Scientist: The target is a Streptomyces tetracyclin repressor-like C-terminal domain-containing protein.

Target sequence: MTDPRQGPLFKALIAAATGDAKTAAALHRFYDIRVREWAPCVRQAVERGEVPEGTDPHEVVRAVSAPLYYHLLISGGRLDEATATRAAEAAVTAARAGVYVTGTGGKPRSA

Starting minibinder: SPSILQIQFKYFAEELQSIEKLLAEIKKSKDNPADILDEANKKFSKKSKKIFKKLAKIEKKQN

Modelled complex:
């Protein structure tokens, strides 16, 4: 297993953080495009009734990817199938519950 | 059993699992980190388009 702090993605992150504006722009573009390409999956889920109307597709895709990037960059391990499956299940469960519906922030659900 | 969205996100997770390997392969022929990231995006976009076509066929059979 390769130490993630020595891999190309981590090195690009460090270059961006230390002032390499071209690399920073490329990282933002990379992440933005990944999110935009998978967002239609969420829109289709809304259309078929799996997640609520008003769900922000970008927030759902980011929710899937955040724990995976954490594992890649911080925890130092390869993403195994169990970790990947758990991240997907968590994001879908939260999306079904309405967590990512636009305009629902600030009001907790009552018991 | 996983939903269609869960299945789609498993493929997304597989894309992320392959990032470091793909970047390392591209680095053999490119030196600039921005160029390496842009090329990786192109390769992922090609793969995801094929995945979306495959998944669209499965979804239609279930509907």
């Amino acid at each position: 297993m390769t130490d993630p702090r020595q891999g190309p993605l981590f090195k690009a992150l460090i270059a961006a953080a230390t002032g390499d504006a071209k690399t920073a722009a490329a990282l933002h573009r990379f992440y933005d495009i990944r999110v935009r390409e998978w967002a239609p999956c969420v829109r289709q889920a809304v259309e078929r009734g799996e997640v609520p109307e008003g769900t922000d597709p970008h927030e759902v895709v980011r929710a899937v990817s955040a724990p995976l990037y954490y594992h890649l960059l911080i925890s130092g391990g390869r993403l195994d199938e169990a970790t990947a499956t758990r991240a997907a299940e968590a994001a879908v469960t939260a999306a079904r519950a309405g967590v990512y519906v636009t305009g629902t922030g600030g009001k907790p659900r009552s018991a | 059993s996983p939903s269609i969205l869960q299945i789609q996100f498993k493929y997304f997770a597989e894309e992320l699992q392959s990032i470091e390997k793909l970047l390392a392969e591209i680095k053999k022929s490119k030196d600039n980190p921005a160029d390496i990231l842009d090329e990786a995006n192109k390769k992922f976009s090609k793969k995801s388009k094929k995945i979306f076509k495959k998944l669209a066929k499965i979804e239609k059979k279930q509907n």

All structures and outcomes here are computed predictions, not measurements.

What would you expect from p.Phe9Asp + p.Leu37Ile in the binder?

Colleague: Expect weaker binding, likely. Binder Phe9 nestles among target Val42, Val60, Val61, Val64, Ala88 and Val92. Aspartate trades that greasy patch for hydrogen bonds to target Thr85, and the pose shifts. Ile37 keeps leucine's partners, so I suspect the aspartate. The starting sequence remains the working design.

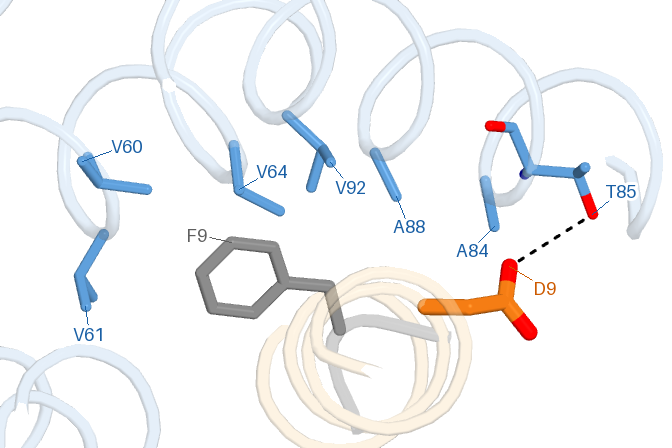
p.Phe9Asp near target Val60, Val64 and Thr85, with the old side chain gray, the new one orange and target residues blue. Here and below, any dashes link polar atoms that lie close in one sampled model; some don't hold up in repeat predictions, and the text doesn't count them.

Scientist: Is p.Ser3Glu + p.Glu15Asp an upgrade?

Colleague: No, a predicted downgrade. Binder Glu3 forms a salt bridge with target Arg96 but crowds the like-charged Glu50, to which serine hydrogen-bonded. The shorter Asp15 loses glutamate's salt bridge to target Arg34 and hydrogen bond to Trp38. Either could hurt.

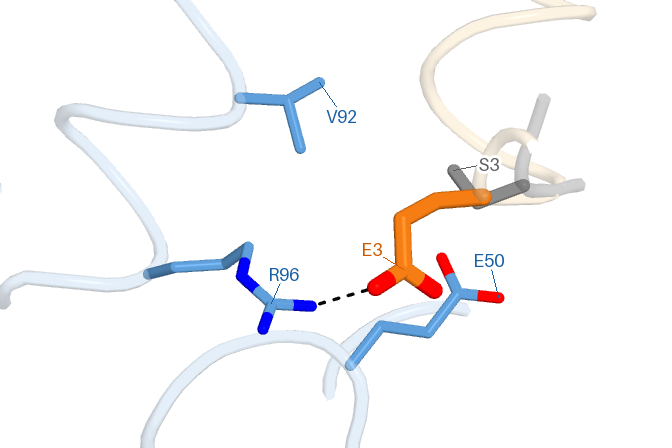
p.Ser3Glu beside target Glu50 and Arg96.

Scientist: What is your best estimate for p.Leu5Tyr + p.Glu20Ile?

Colleague: It weakens binding, by this estimate. Binder Tyr5 reaches target Val51 and Glu50 but gives up leucine's contact with Cys41. Ile20 finds target Phe10 and Leu72, yet its side chain cannot replace glutamate's hydrogen bond to the Leu9 backbone.

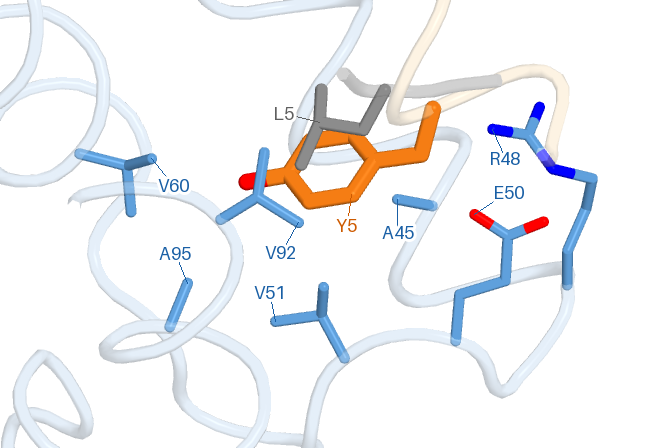
p.Leu5Tyr near target Ala45, Glu50, Val51 and Val92.

Scientist: If p.Ile4Leu + p.Leu16Val were the only difference, would binding remain the same?

Colleague: No, it is predicted to increase, and this becomes the working design. Binder position 4 still leans on target Arg48. Val16 keeps target Leu68 and Tyr69, exchanging Ser65 for Leu79, while binder Phe12 and Ala13 also reach Leu68. The smaller valine may let the first helix settle better, though neither replacement is isolated.

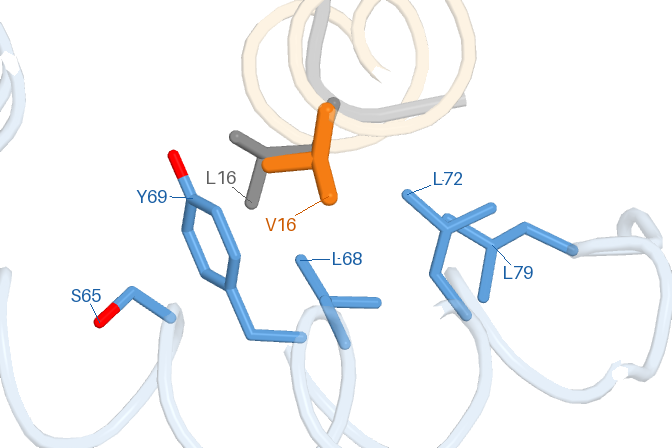
p.Leu16Val among target Ser65, Leu68, Tyr69 and Leu79.

Scientist: What would you expect from p.Leu23Tyr + p.Ala34Leu + p.Ala40Tyr?

Colleague: Expect much weaker binding. Binder Tyr23 swaps target Leu13 for Ala12, Leu34 moves from target Lys22 to Ala26, and position 40 still only grazes target Phe30. Binder Ser45 loses its hydrogen bond to target Arg34. The added bulk may disturb the fit, but these contacts don't explain so large a drop.

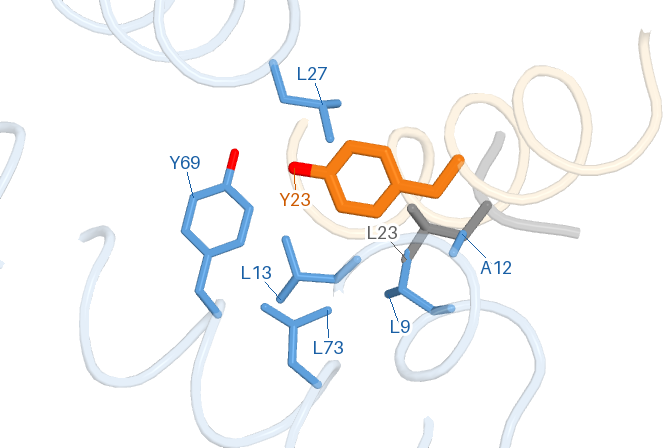
p.Leu23Tyr near target Ala12, Leu13 and Leu73.

Scientist: Is p.Ala13Phe + p.Val16Glu an upgrade?

Colleague: No, a large predicted downgrade. Binder Phe13 adds target Val64 and Ala87 to alanine's partners, Leu68 and Ala84. Glu16 hydrogen-bonds to target Tyr69 but brings charge against the greasy Leu68, which is probably costly. Binder Tyr11 and Glu15 also stop resting against target Trp38.

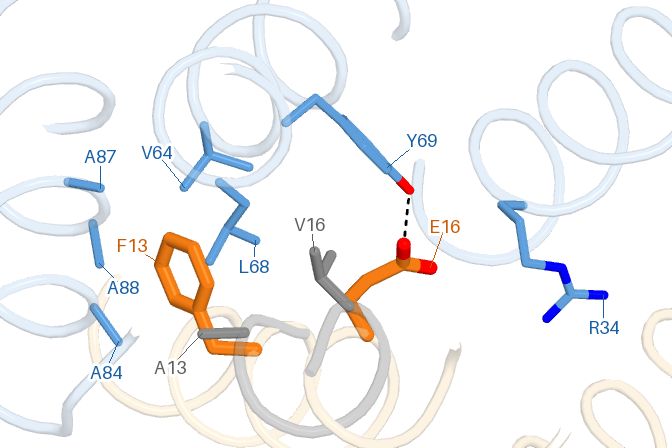
p.Ala13Phe + p.Val16Glu near target Val64, Leu68, Tyr69 and Ala84.

Scientist: Does p.Phe9Leu + p.Ile19Val + p.Phe52Tyr strengthen, weaken or preserve binding?

Colleague: It roughly preserves it, by this estimate, so the working design stays. Binder Leu9 retains only target Val64, Val19 only Leu72, and Tyr52 only Cys41. The thinner contacts don't explain the tie, but position 9 may depend more on hydrophobic character than on a ring.

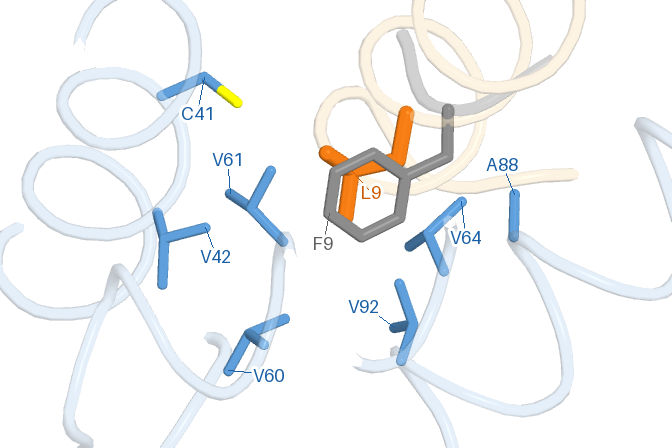
p.Phe9Leu among target Val42, Val60, Val64 and Val92.

Scientist: With p.Leu4Ile + p.Leu5Tyr, would binding remain the same?

Colleague: No, it would fall sharply in the prediction. Binder Ile4 keeps target Arg48, while Tyr5 again trades target Cys41 for Val51 and Glu50. Binder Phe12 and Ala13 lose target Leu68. Both trials containing Tyr5 fare poorly, suggesting the ring fits badly, although reverting position 4 may contribute.

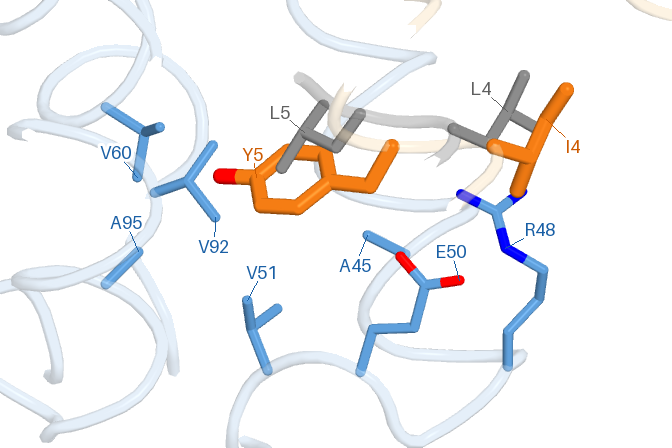
p.Leu4Ile + p.Leu5Tyr near target Arg48, Glu50 and Val51.

Scientist: What would you expect from p.Leu5Ile + p.Leu23Ile?

Colleague: Expect weaker binding, likely. Binder Ile5 loses target Ala45, and Ile23 leaves target Leu13 and Leu73 for Leu9. Isoleucine is just as greasy as leucine but branches nearer the backbone, so shape is the likely issue at one site or both.

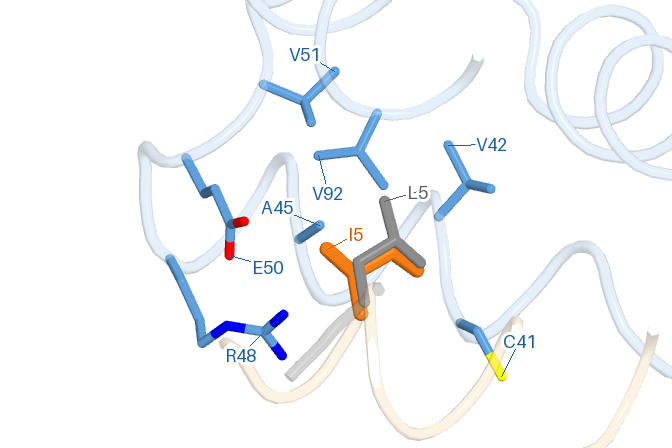
p.Leu5Ile near target Cys41, Val42, Ala45 and Val92.

Scientist: Is p.Leu5Lys + p.Phe52Trp an upgrade?

Colleague: No, a severe predicted downgrade, and the binder cannot be placed reliably. Binder Leu5 and Phe52 both adjoin target Cys41 in the working design. Adding charge at one and bulk at the other might disrupt that area, but there are no dependable new contacts to check.

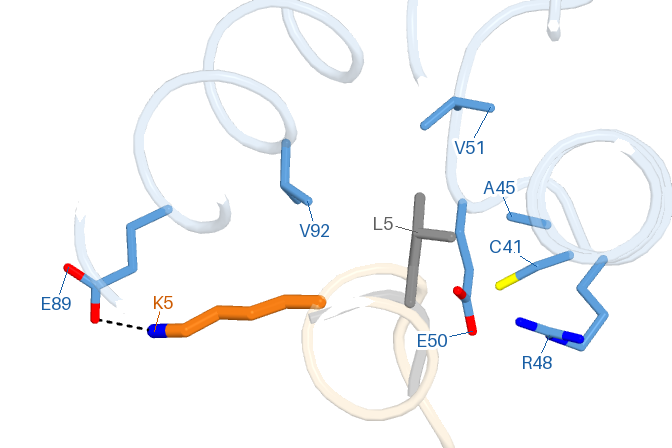
p.Leu5Lys with target Cys41, Ala45 and Val92.

Scientist: What is your estimate for p.Ser3Thr + p.Phe52Leu?

Colleague: Binding is about preserved, by this estimate, and neither replacement is kept. Binder Thr3 retains a hydroxyl and the hydrogen bond to target Glu50. Leu52 loses target Glu37 but still covers Trp38 and Cys41, so a ring seems optional there.

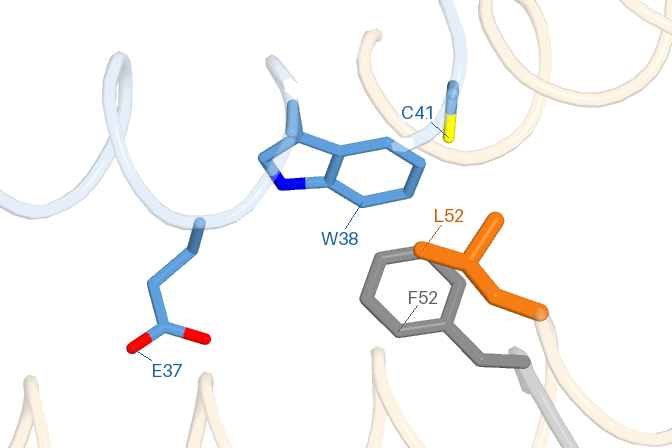
p.Phe52Leu beside target Glu37, Trp38 and Cys41.

Scientist: Would binding remain the same with p.Leu5Ile + p.Ala13Gln + p.Lys27Glu?

Colleague: Yes, approximately, in the prediction, so the working design stands. The pose shifts: binder Ile5 slides toward target Glu89 and Arg96, while binder Leu4 takes over Val42 and Ala45. Gln13 leaves target Leu68 and Ala84, and Glu27 gains a salt bridge to target Arg5. Gains may be offsetting losses.

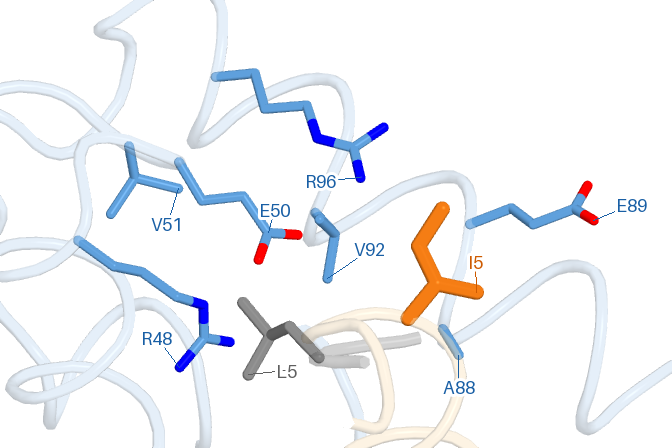
p.Leu5Ile near target Glu89, Val92 and Arg96.

Scientist: What would you expect from p.Ile19Thr + p.Lys21Asp?

Colleague: Expect stronger binding, probably, and both are carried forward. Binder Thr19 touches target Phe10 instead of Phe30, Tyr69 and Leu72, while binder Val16 picks up Leu72. Position 21 has no lasting target contact before or after. The contacts don't clearly account for the gain.

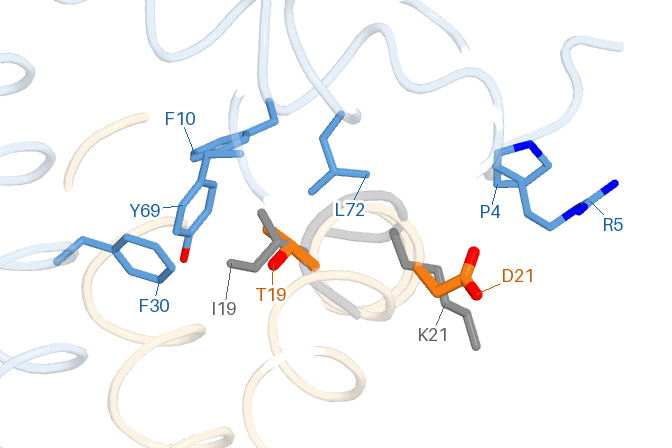
p.Ile19Thr + p.Lys21Asp with target Phe10, Phe30, Tyr69 and Leu72.

Scientist: Is p.Phe44Leu + p.Ser48Thr + p.Gln62Met an upgrade?

Colleague: Yes, a predicted upgrade, giving a new working design. Binder Leu44 keeps target Phe30 and Arg34 with less bulk. Thr48 moves its hydrogen bond from target Glu37 to Arg34 and stays against Trp38, which binder Ile51 now joins. Position 62 makes no persistent contact either way. A better fit around Trp38 is plausible, but the credit can't be divided.

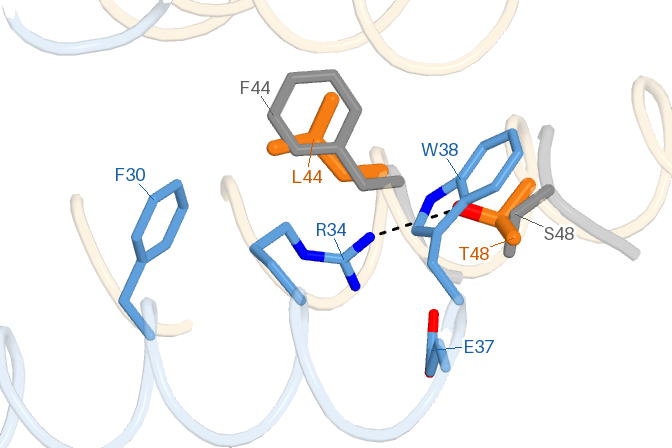
p.Phe44Leu + p.Ser48Thr near target Phe30, Arg34, Glu37 and Trp38.

Scientist: What is your best estimate for p.Tyr11Lys + p.Ser45Tyr?

Colleague: It weakens binding, by this estimate. Binder Lys11 lies against target Trp38, which tyrosine only brushed. Tyr45 rests on target Glu37 but forfeits serine's hydrogen bonds to Arg34 and Glu37. Its hydroxyl probably sits too far out to replace them.

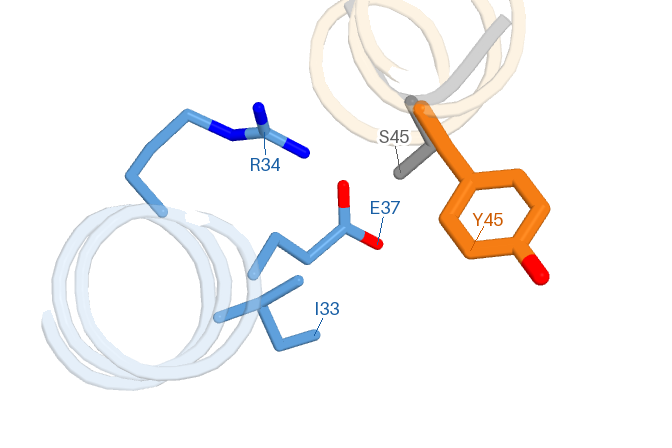
p.Ser45Tyr beside target Arg34 and Glu37.

Scientist: If p.Leu5Asn + p.Lys27Ile were the only difference, would binding remain the same?

Colleague: No, it is predicted to decrease. Binder Asn5 hydrogen-bonds to the backbone of target Cys41 but abandons leucine's hydrophobic contacts, including Val42, Ala45 and Val92. Position 27 still meets target Leu9, so the polar asparagine is the likelier cause.

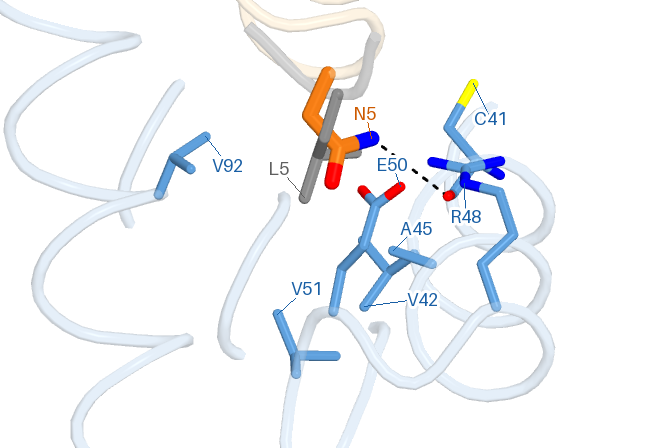
p.Leu5Asn near target Cys41, Val42, Ala45 and Val92.

Scientist: What would you expect from p.Phe12Trp + p.Ala34Asn?

Colleague: Expect weaker binding, likely. Binder Trp12 adds target Tyr31, Arg34 and a hydrogen bond to the Val61 backbone, but both it and binder Ala13 lose Leu68. Asn34 leaves target Lys22 for Ala26 and a hydrogen bond to Arg29. The larger side chains may gain partners at their neighbors' expense.

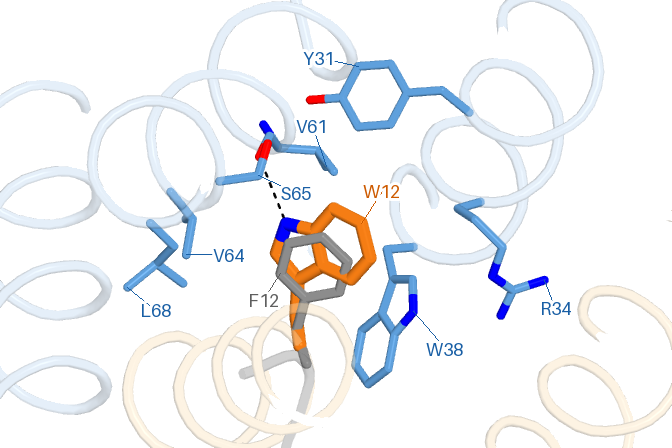
p.Phe12Trp among target Tyr31, Trp38, Val61 and Leu68.

Scientist: Is p.Phe9Pro + p.Lys10Glu an upgrade?

Colleague: No, a large predicted downgrade. Binder Pro9 keeps only target Ala88 from the hydrophobic patch, and proline tends to distort helices. Glu10 turns lysine's salt bridge with target Glu81 into a likely repulsion and loses the hydrogen bond to Thr85. Both could contribute.

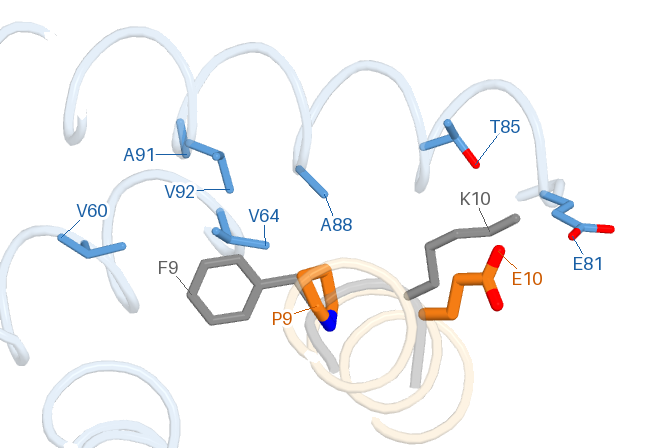
p.Phe9Pro + p.Lys10Glu near target Val64, Glu81, Thr85 and Ala88.

Scientist: Does p.Ser45Asp + p.Leu55Tyr strengthen, weaken or preserve binding?

Colleague: It weakens it, by this estimate. Binder Asp45 gains a salt bridge to target Arg34 but sits close to the negative Glu37, whereas neutral serine hydrogen-bonds to both. Tyr55 loses leucine's faint contact with target Trp38.

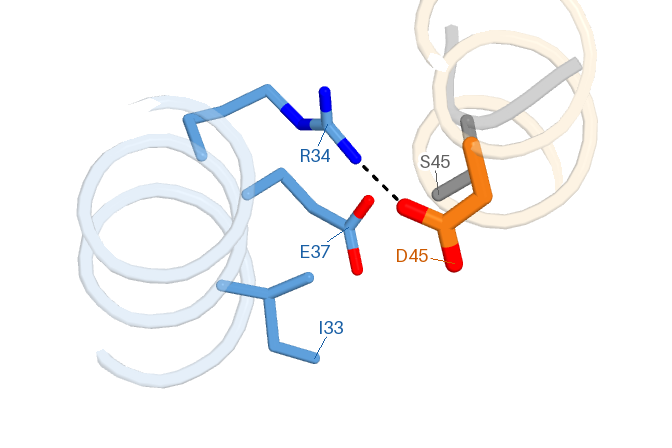
p.Ser45Asp beside target Arg34 and Glu37.

Scientist: Which design is best overall?

Colleague: The one carrying p.Ile4Leu + p.Leu16Val + p.Ile19Thr + p.Lys21Asp + p.Phe44Leu + p.Ser48Thr + p.Gln62Met. It is predicted to bind far better than the start, with a confidently modelled interface.

Its sequence: SPSLLQIQFKYFAEEVQSTEDLLAEIKKSKDNPADILDEANKKLSKKTKKIFKKLAKIEKKMN

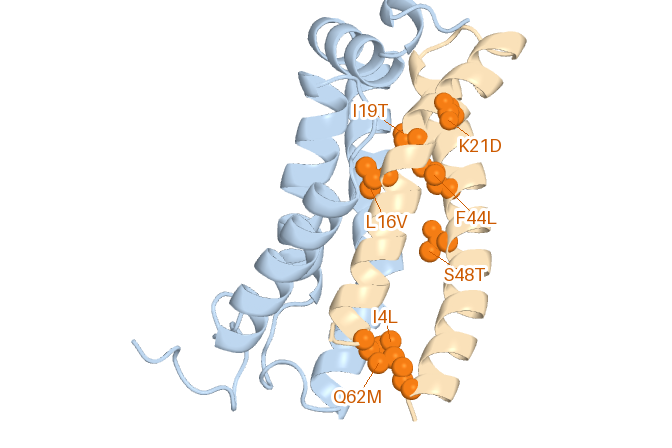
The final complex, with the target pale blue, the binder pale orange and side chains that differ from the start as orange spheres.

Scientist: What does this target want from a binder?

Colleague: The predictions favor a hydrophobic face of moderate bulk. On the binder's first helix, that means Leu5 against target Cys41, Val42 and Val92, phenylalanine or possibly leucine at 9 in the valine-rich patch, and Phe12, Ala13 and Val16 around target Leu68. Binder Leu23, Leu37 and Leu44 cover the region around target Leu13 and Phe30, while Thr48, Ile51 and Phe52 meet target Trp38.

They also favor matched polar partners: binder Lys10 with target Glu81, binder Glu15 with target Arg34, binder Glu20 with the target Leu9 backbone, and small hydroxyls at binder positions 3 and 45, where the target presents both charges together.

They disfavor polar or charged side chains at binder positions 5, 9 and 16, proline at 9, larger rings at 5, 12 and 23, and acids beside target Glu37, Glu50 or Glu81. Every trial combines replacements, so each of these preferences is an inference.